# Fitting a nanobody to the helices of a DNA ligase protein

A tryptophan is the landmark of this site, a broad aromatic ring on a helical surface that also carries a phenylalanine and several acidic side chains. It belongs to an NAD-dependent DNA ligase adenylation domain-containing protein from Eubacteriales.

Target sequence: MKTEEWQEKAAFIDKLRELTDRLNRCRAAYEAHTPLVSDEVYDILFSDLQTLESWLGLRMKNSPTKKGNHLV

Starting binder, a 120-residue nanobody: EVQLVESGGGVVQPGGSLRLSCAASGFTISGYAMYWYRQAAGIERELIARILGGTLIYYVDSVKGRFTISRDNSENTMYLQMNSLRAEDTGLYYCAKSEYAGGPSGERIWGQGTLVTVSS

Predicted starting complex, target first:
Amino acid sequence: MKTEEWQEKAAFIDKLRELTDRLNRCRAAYEAHTPLVSDEVYDILFSDLQTLESWLGLRMKNSPTKKGNHLV
Amino acid sequence: EVQLVESGGGVVQPGGSLRLSCAASGFTISGYAMYWYRQAAGIERELIARILGGTLIYYVDSVKGRFTISRDNSENTMYLQMNSLRAEDTGLYYCAKSEYAGGPSGERIWGQGTLVTVSS
Repeated sequence: MKTEEWQEKAAFIDKLRELTDRLNRCRAAYEAHTPLVSDEVYDILFSDLQTLESWLGLRMKNSPTKKGNHLV
Repeated sequence: EVQLVESGGGVVQPGGSLRLSCAASGFTISGYAMYWYRQAAGIERELIARILGGTLIYYVDSVKGRFTISRDNSENTMYLQMNSLRAEDTGLYYCAKSEYAGGPSGERIWGQGTLVTVSS
């Protein structure tokens, strides 16, 4: 069981990096008045990133969750 | 206490569709990783899909593009829409939850299974 858990954690680290990059692009586009996603979709993705960060105990240096970078 | 009850299994022809349901009680599915497994006779259970959060979805390659996992948090129910069914999809389908909230951690908590038979 713990081995299966570690294998799943390793796969989710790649997902965490992908979400971090995606959310940063979404925020930049929103600030430029050319949003890539709706506010609702952004909030779902942000929540998913917070879930992964909490479960993995890991946060990228450029993570949008470090400064509470919710859309205004 | 905690229960997972699968339903929706049956006999279908190749190319057919089925929608499986996993009704949960004793916990709130939105807080946990939720899974679909299947087991053919004489084979170990195979993970086929997992959902965590709103968008954190996994499918095994053999079902990708044909099966869709989803959940309805207001009904506390998870679903598996199965399209383009093949003979090799025949088996017992189980839903499961992670033991702990927040992610796919700990042991799986299993339902009783629902039988899917794909035959001409």

All structures and outcomes here are computed from predicted interfaces rather than measured.

Each variant is made from the best design so far, called the reference, and compared with it. Numbering is sequential along each chain and follows no antibody scheme. Spelled-out residues, such as threonine 55, are the binder's, while three-letter names, such as Trp55, are the target's.

## CDR2 and CDR3 against the helices

Q: Threonine 55 hydrogen-bonds to Asp48 and rests against Leu45. Glycine 103 and serine 105 graze Trp55, the serine also Glu5. Does changing threonine 55 to serine, glycine 103 to serine and serine 105 to aspartate reduce predicted affinity?

A: Yes, predicted affinity falls, and the start remains the reference. No reliable pose emerges, so contacts cannot say which replacement is responsible.

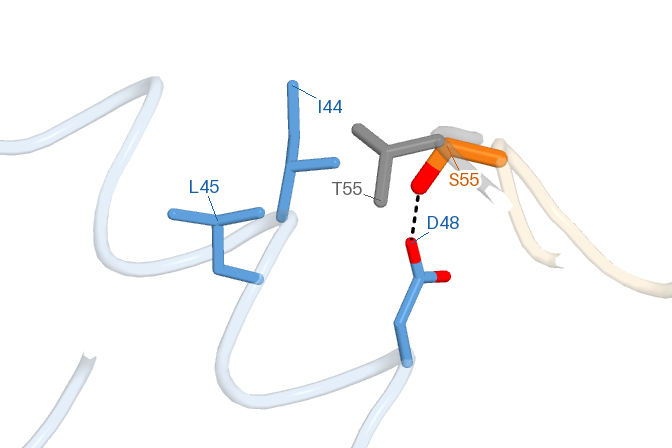
Threonine 55 to serine, with the old side chain gray, the new one orange, and target Ile44, Leu45 and Asp48 blue. These views use one predicted model apiece and draw its polar contacts as dashes; a bond that most other predictions lack is treated as absent in the text.

Q: Arginine 50 lies against Phe12, and serine 105 skims Glu5 and Trp55. Change arginine 50 to serine and serine 105 to arginine: which is predicted to bind more tightly, variant or reference?

A: The variant is, and it becomes the reference. Serine 50 hydrogen-bonds to Glu8, while arginine 105 only brushes Ser54 and Trp55. The pose shifts, giving up some loop contacts and bringing in the framework: leucine 47 meets Glu8 and arginine 45 makes a backbone hydrogen bond with Lys2, although glutamate 46 nears the like-charged Glu4. A smaller residue at 50 may allow this approach, but neither replacement is tested alone.

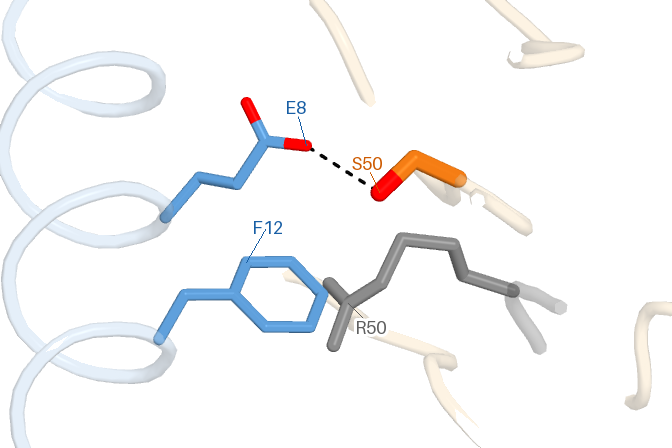
Arginine 50 to serine, beside target Glu8 and Phe12.

Q: Leucine 56 nestles among Phe12, Lys15, Asp48, Thr51 and Leu52, while arginine 105 skirts Ser54 and Trp55. Can we change leucine 56 to glutamine and arginine 105 to glutamine without worrying about binding?

A: No, predicted binding drops sharply, and the complex has no dependable pose. A plausible cause is putting a polar amide where leucine covers hydrophobic surface.

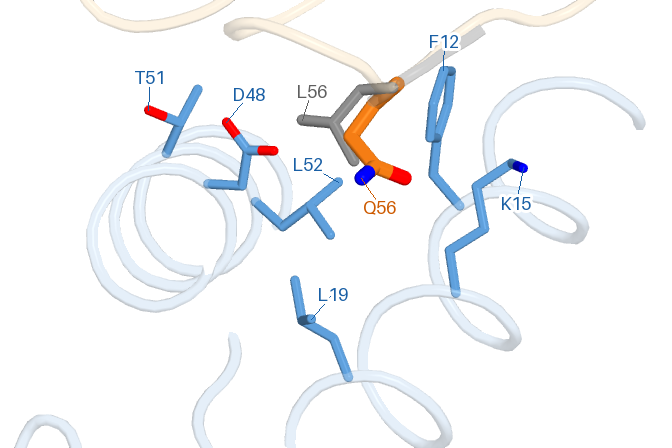
Leucine 56 to glutamine, among target Phe12, Lys15, Asp48, Thr51 and Leu52.

Q: Serine 50 hydrogen-bonds to Glu8, and threonine 55 to Asp48. Does changing serine 50 to histidine and threonine 55 to methionine gain or lose predicted affinity?

A: It loses affinity in the model. Histidine keeps the Glu8 bond and touches Phe12. Methionine reaches Ile44 but holds Asp48 only through its backbone, and the framework bond to Lys2 disappears. Either the missing hydroxyl at 55 or the added bulk at 50 could be the cost.

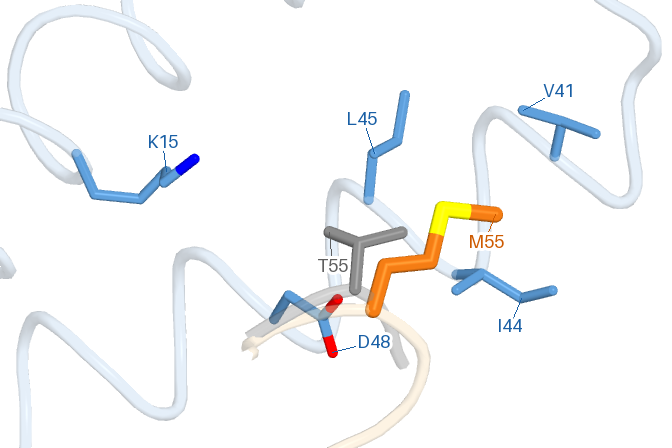
Threonine 55 to methionine, near target Ile44, Leu45 and Asp48.

Q: Near serine 50 and its partner Glu8, the binder's leucine 52 lies against Phe12 and Trp55. Does changing serine 50 to arginine and leucine 52 to isoleucine reduce predicted affinity?

A: Yes, the predicted loss is large, with no trustworthy pose. Arginine may crowd the shifted interface, and isoleucine, branching nearer the backbone, may fit the rings less well.

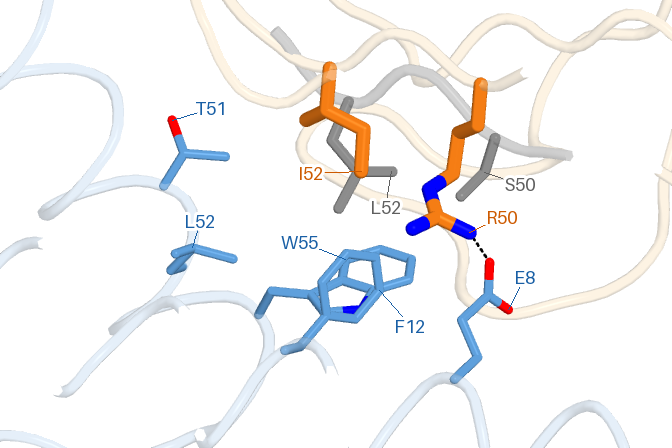
Leucine 52 to isoleucine and serine 50 to arginine, with target Glu8, Phe12 and Trp55.

Q: Leucine 56 occupies the patch between Phe12 and the target's Leu52, and glycine 102 just reaches Thr51. Change leucine 56 to lysine and glycine 102 to arginine: which design should bind more tightly?

A: The reference, by a wide predicted margin. The variant finds no convincing placement. Even with Asp48 nearby, burying a charge in this largely hydrophobic patch is probably costly, though the arginine may contribute.

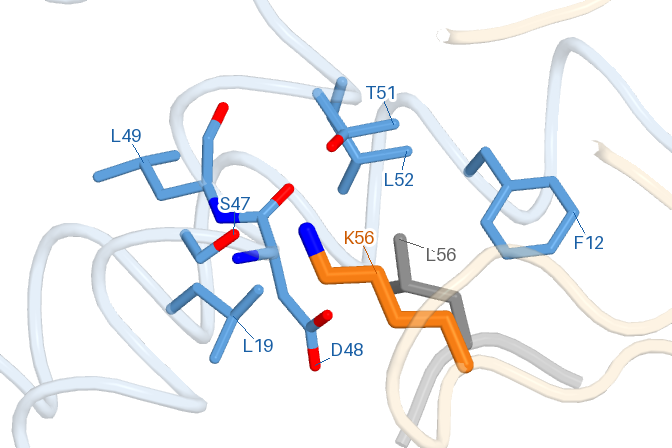
Leucine 56 to lysine, laid onto the earlier pose near target Phe12, Asp48 and Leu52.

Q: Serine 50 bonds to Glu8, leucine 52 meets Phe12 and Trp55, arginine 105 grazes Ser54 and Trp55, and glutamate 107 has no steady partner. Can we safely change serine 50 to arginine, leucine 52 to tyrosine, arginine 105 to serine and glutamate 107 to glycine?

A: No, binding is expected to fall steeply. Larger residues at 50 and 52 might overfill the space by the aromatic rings, but there is no reliable pose to check.

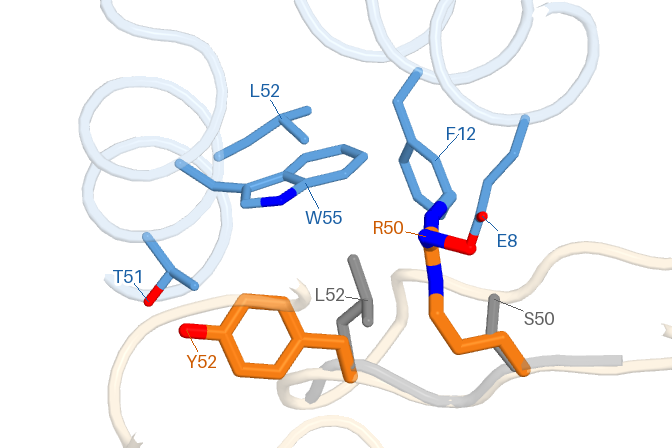
Serine 50 to arginine and leucine 52 to tyrosine, with target Glu8, Phe12 and Trp55.

## CDR2 from Glu8 to Asp48

Q: Tyrosine 58 lies across Gln7, Glu8, Ala11 and Phe12. Does changing tyrosine 58 to phenylalanine gain or lose predicted affinity?

A: It gains predicted affinity and becomes the reference. The ring keeps the same neighbours, and glycine 54 loses a backbone hydrogen bond to Asp48, so the contacts do not explain the gain. Perhaps the hydroxyl is costly to bury without a partner.

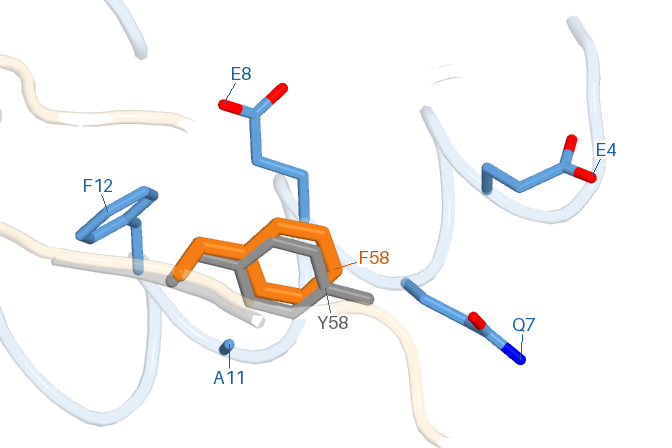
Tyrosine 58 to phenylalanine, against target Gln7, Glu8, Ala11 and Phe12.

Q: Threonine 55 holds Asp48 through backbone and side chain. Does changing threonine 55 to histidine reduce predicted affinity?

A: Yes, computed affinity falls. Histidine still hydrogen-bonds to Asp48, but the backbone bond goes, and leucine 56 loses its packing with Phe12. The larger ring probably unseats this part of the loop.

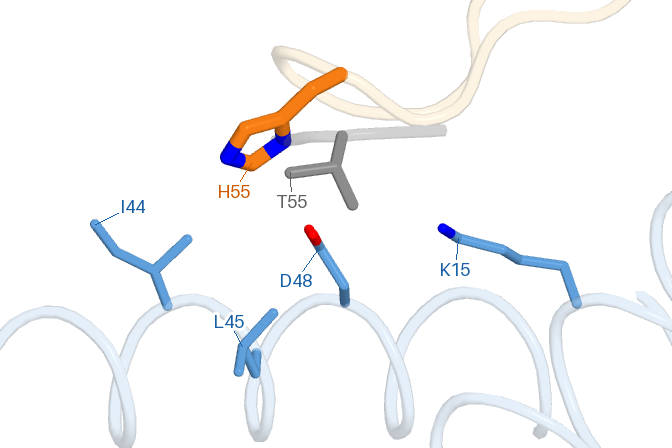
Threonine 55 to histidine, near target Lys15, Ile44, Leu45 and Asp48.

Q: Serine 50 bonds to Glu8 and threonine 55 to Asp48. Glycine 54 skims Ile44 and Asp48, and isoleucine 57 skims Phe12. Change serine 50 to arginine, glycine 54 to glutamine, threonine 55 to serine and isoleucine 57 to threonine: which design should bind more tightly?

A: The prediction favors the reference. Positions 54 and 55 both bond to Asp48, and threonine 57 brushes Lys15. Arginine lies against Glu8 and Phe12 without serine's hydrogen bond, the pose shifts, and the framework contacts gained earlier disappear. That reversal points to position 50 without proving it.

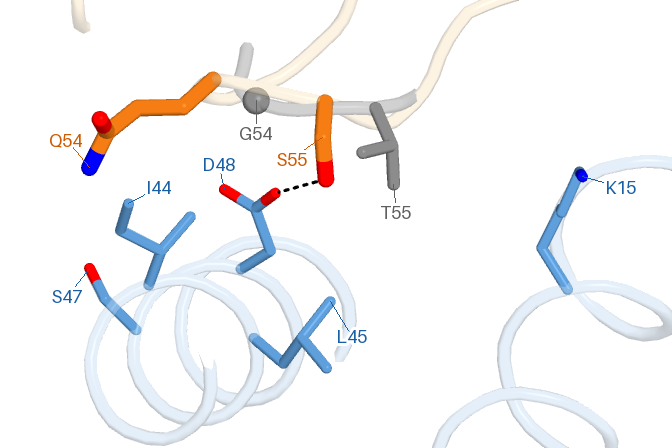
Threonine 55 to serine and glycine 54 to glutamine, near target Ile44, Leu45 and Asp48.

## The loops around Thr51 and Trp55

Q: Serine 50 bonds to Glu8, leucine 52 meets Phe12 and Trp55, and glycines 53 and 103 graze Asp48 and Thr51 respectively. Can we change serine 50 to aspartate, leucine 52 to asparagine, glycine 53 to asparagine and glycine 103 to methionine without losing binding?

A: No, modelled binding is far weaker, and no pose is credible. Aspartate would face the like-charged Glu8, and asparagine 52 would strip hydrophobic cover from the rings. Either could contribute.

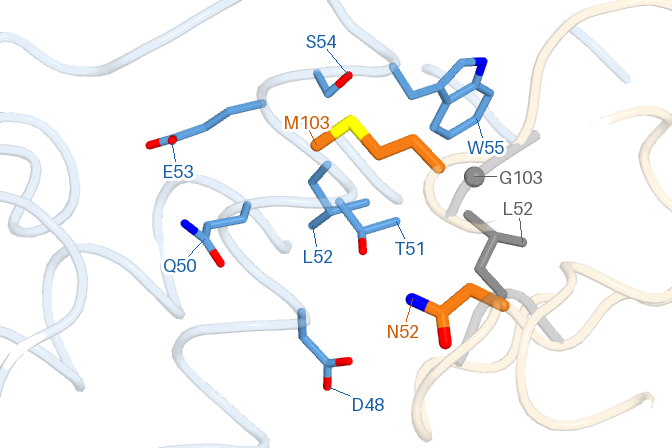
Glycine 103 to methionine and leucine 52 to asparagine, laid onto the earlier pose near target Thr51, Ser54 and Trp55.

Q: Glycine 54 lightly touches Ile44 and Asp48, isoleucine 57 grazes Phe12, and proline 104 rests on Trp55. Does changing glycine 54 to glutamine, isoleucine 57 to threonine and proline 104 to methionine gain or lose predicted affinity?

A: It gains predicted affinity, and all three replacements enter the reference. Glutamine lies against Ile44 and restores the backbone bond to Asp48, while threonine only brushes Phe12 and Lys15. Methionine contacts Lys9 and Trp55, bonding to the latter backbone to backbone, and alanine 33 also meets Trp55. The benefit may be shared between the loops.

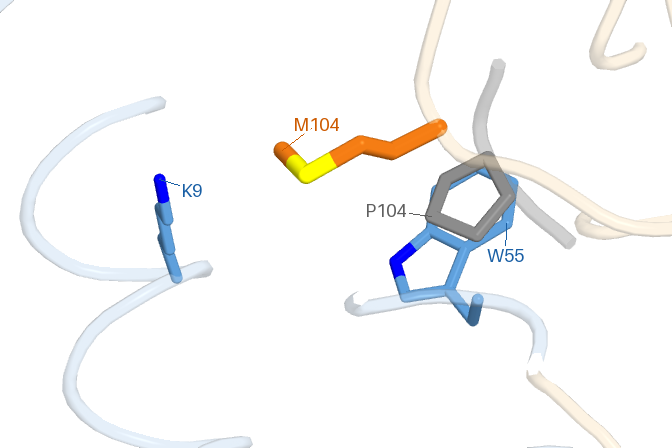
Proline 104 to methionine near target Lys9 and Trp55, with the old binder laid onto the new pose.

## The aromatic surface and its rim

Q: Phenylalanine 58 covers Gln7, Glu8, Ala11 and Phe12. Does changing phenylalanine 58 to asparagine reduce predicted affinity?

A: Yes, it does in the model. Of those neighbours, asparagine keeps only Phe12. The pose shifts, and despite new contacts from positions 57 and 104, tyrosine 37 loses its hydrogen bond to Glu5 and glutamate 44 its salt bridge with Lys2. A broad ring seems to steady the binder on this helix.

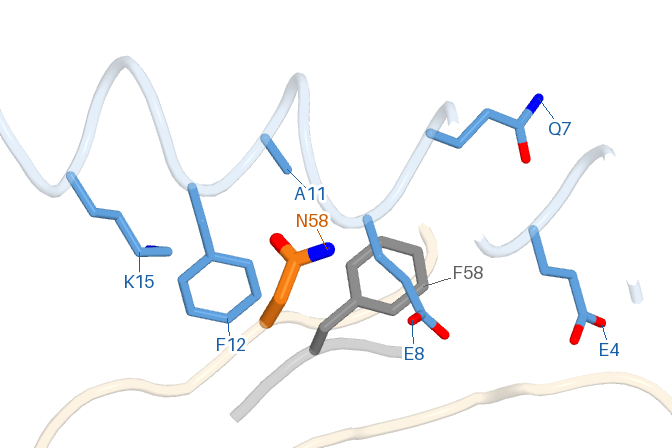
Phenylalanine 58 to asparagine, beside target Gln7, Glu8, Ala11 and Phe12.

Q: Tyrosine 35 and leucine 52 press against Trp55, the leucine also against Thr51 and the target's Leu52. Glycine 53 skims Asp48 and Thr51, and glycine 103 skims Ser54 and Trp55. Change tyrosine 35 to phenylalanine, leucine 52 to phenylalanine, glycine 53 to threonine and glycine 103 to isoleucine: which design should bind more tightly?

A: The reference, by a large computed margin. Phenylalanine 52 meets Phe12 and Trp55, threonine 53 meets Thr51, and isoleucine 103 stays peripheral. However, position 35 leaves Trp55, glutamine 54 loses Ile44 and Asp48, and the Lys2 salt bridge goes. The added bulk may displace neighbouring contacts.

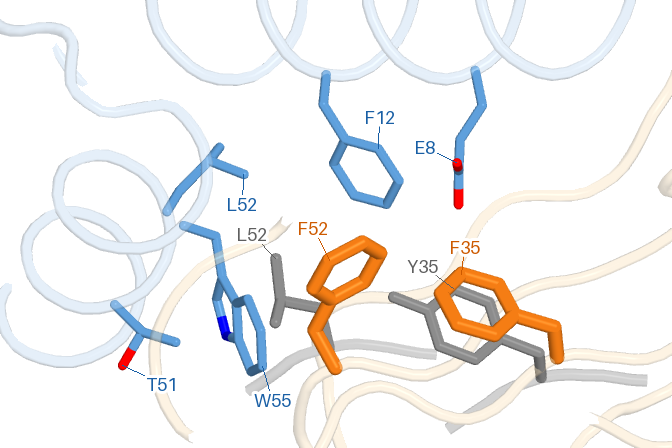
Leucine 52 and tyrosine 35 each to phenylalanine, with target Glu8, Phe12 and Trp55.

Q: Glycine 31 has no steady contact, glycine 102 makes a backbone bond to Ser54, methionine 104 holds Lys9 and Trp55, and arginine 105 sits near Lys9. Can we safely change glycine 31 to serine, glycine 102 to asparagine, methionine 104 to proline and arginine 105 to aspartate?

A: Yes, binding is predicted to improve, and this becomes the reference. Aspartate 105 settles against Trp55. Serine 31 stays clear of the target, while positions 102 and 104 give up their hydrogen bonds for glancing contacts. Removing the repulsion between arginine and Lys9 may outweigh those losses, although aspartate 105 also appears in the first variant and so is no guarantee.

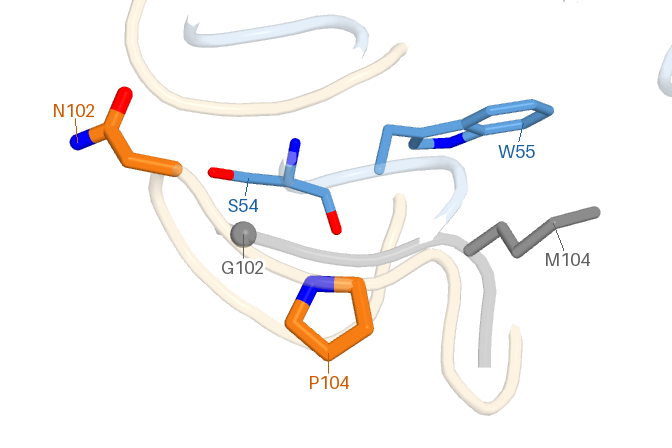
Methionine 104 to proline and glycine 102 to asparagine near target Ser54 and Trp55, with the old binder laid onto the new pose.

Q: Leucine 52 meets Phe12 and Trp55, and glutamine 54 holds Ile44 and Asp48. Asparagine 102 and glycine 103 graze Ser54, the glycine also Trp55. Does changing leucine 52 to isoleucine, glutamine 54 to glycine, asparagine 102 to histidine and glycine 103 to histidine gain or lose predicted affinity?

A: It loses a great deal of predicted affinity. Isoleucine keeps both rings, and glycine keeps the Asp48 bond but not Ile44. Histidine 102 adds contact with Thr51 and backbone bonds to Ser54 and Trp55, while histidine 103 brushes Trp55. These contacts do not explain so large a loss.

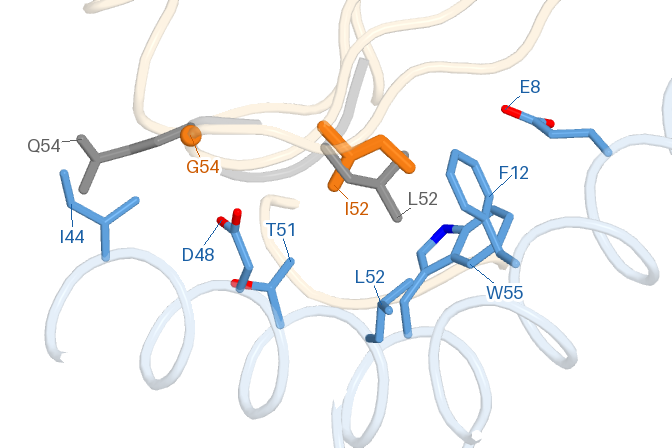
Leucine 52 to isoleucine and glutamine 54 to glycine, with target Phe12, Ile44, Asp48 and Trp55.

## The whole interface

The best design is predicted to bind far better than the start. It carries glycine 31 to serine, arginine 50 to serine, glycine 54 to glutamine, isoleucine 57 to threonine, tyrosine 58 to phenylalanine, glycine 102 to asparagine and serine 105 to aspartate.

Final sequence: EVQLVESGGGVVQPGGSLRLSCAASGFTISSYAMYWYRQAAGIERELIASILGQTLTFYVDSVKGRFTISRDNSENTMYLQMNSLRAEDTGLYYCAKSEYANGPDGERIWGQGTLVTVSS

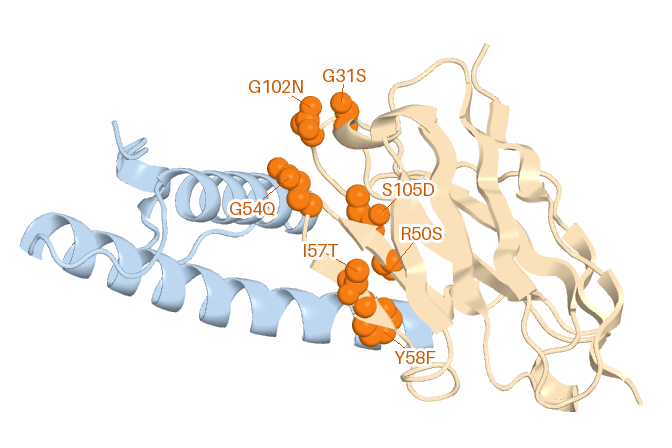
The final complex, with the target pale blue, the binder pale orange and side chains that differ from the start as orange spheres.

The predictions favor an interface carried by CDR2. Small, neutral serine 50 bonds to Glu8, leucines 52 and 56 cover the hydrophobic surface around Phe12, Leu52 and Trp55, and phenylalanine 58 spans the helix from Gln7 to Phe12. Glutamine 54 and threonine 55 hold Asp48, and threonine 57 makes a backbone bond to Lys15. Only the preferences at 55 and 58 rest on single replacements.

Around this core, tyrosine 35 and aspartate 105 meet Trp55, arginine 108 forms a salt bridge with Glu8, and framework residues, including tyrosine 37, arginine 45 and leucine 47, engage the stretch from Lys2 to Glu8.

The predictions disfavor bulk at 55 and a small polar residue at 58. Less directly, they argue against large or charged residues at 50, polar ones at 56 and a positive charge near Lys9. They also favor leaving leucine 52 alone, since every variant that replaces it fares far worse, though always with other replacements alongside.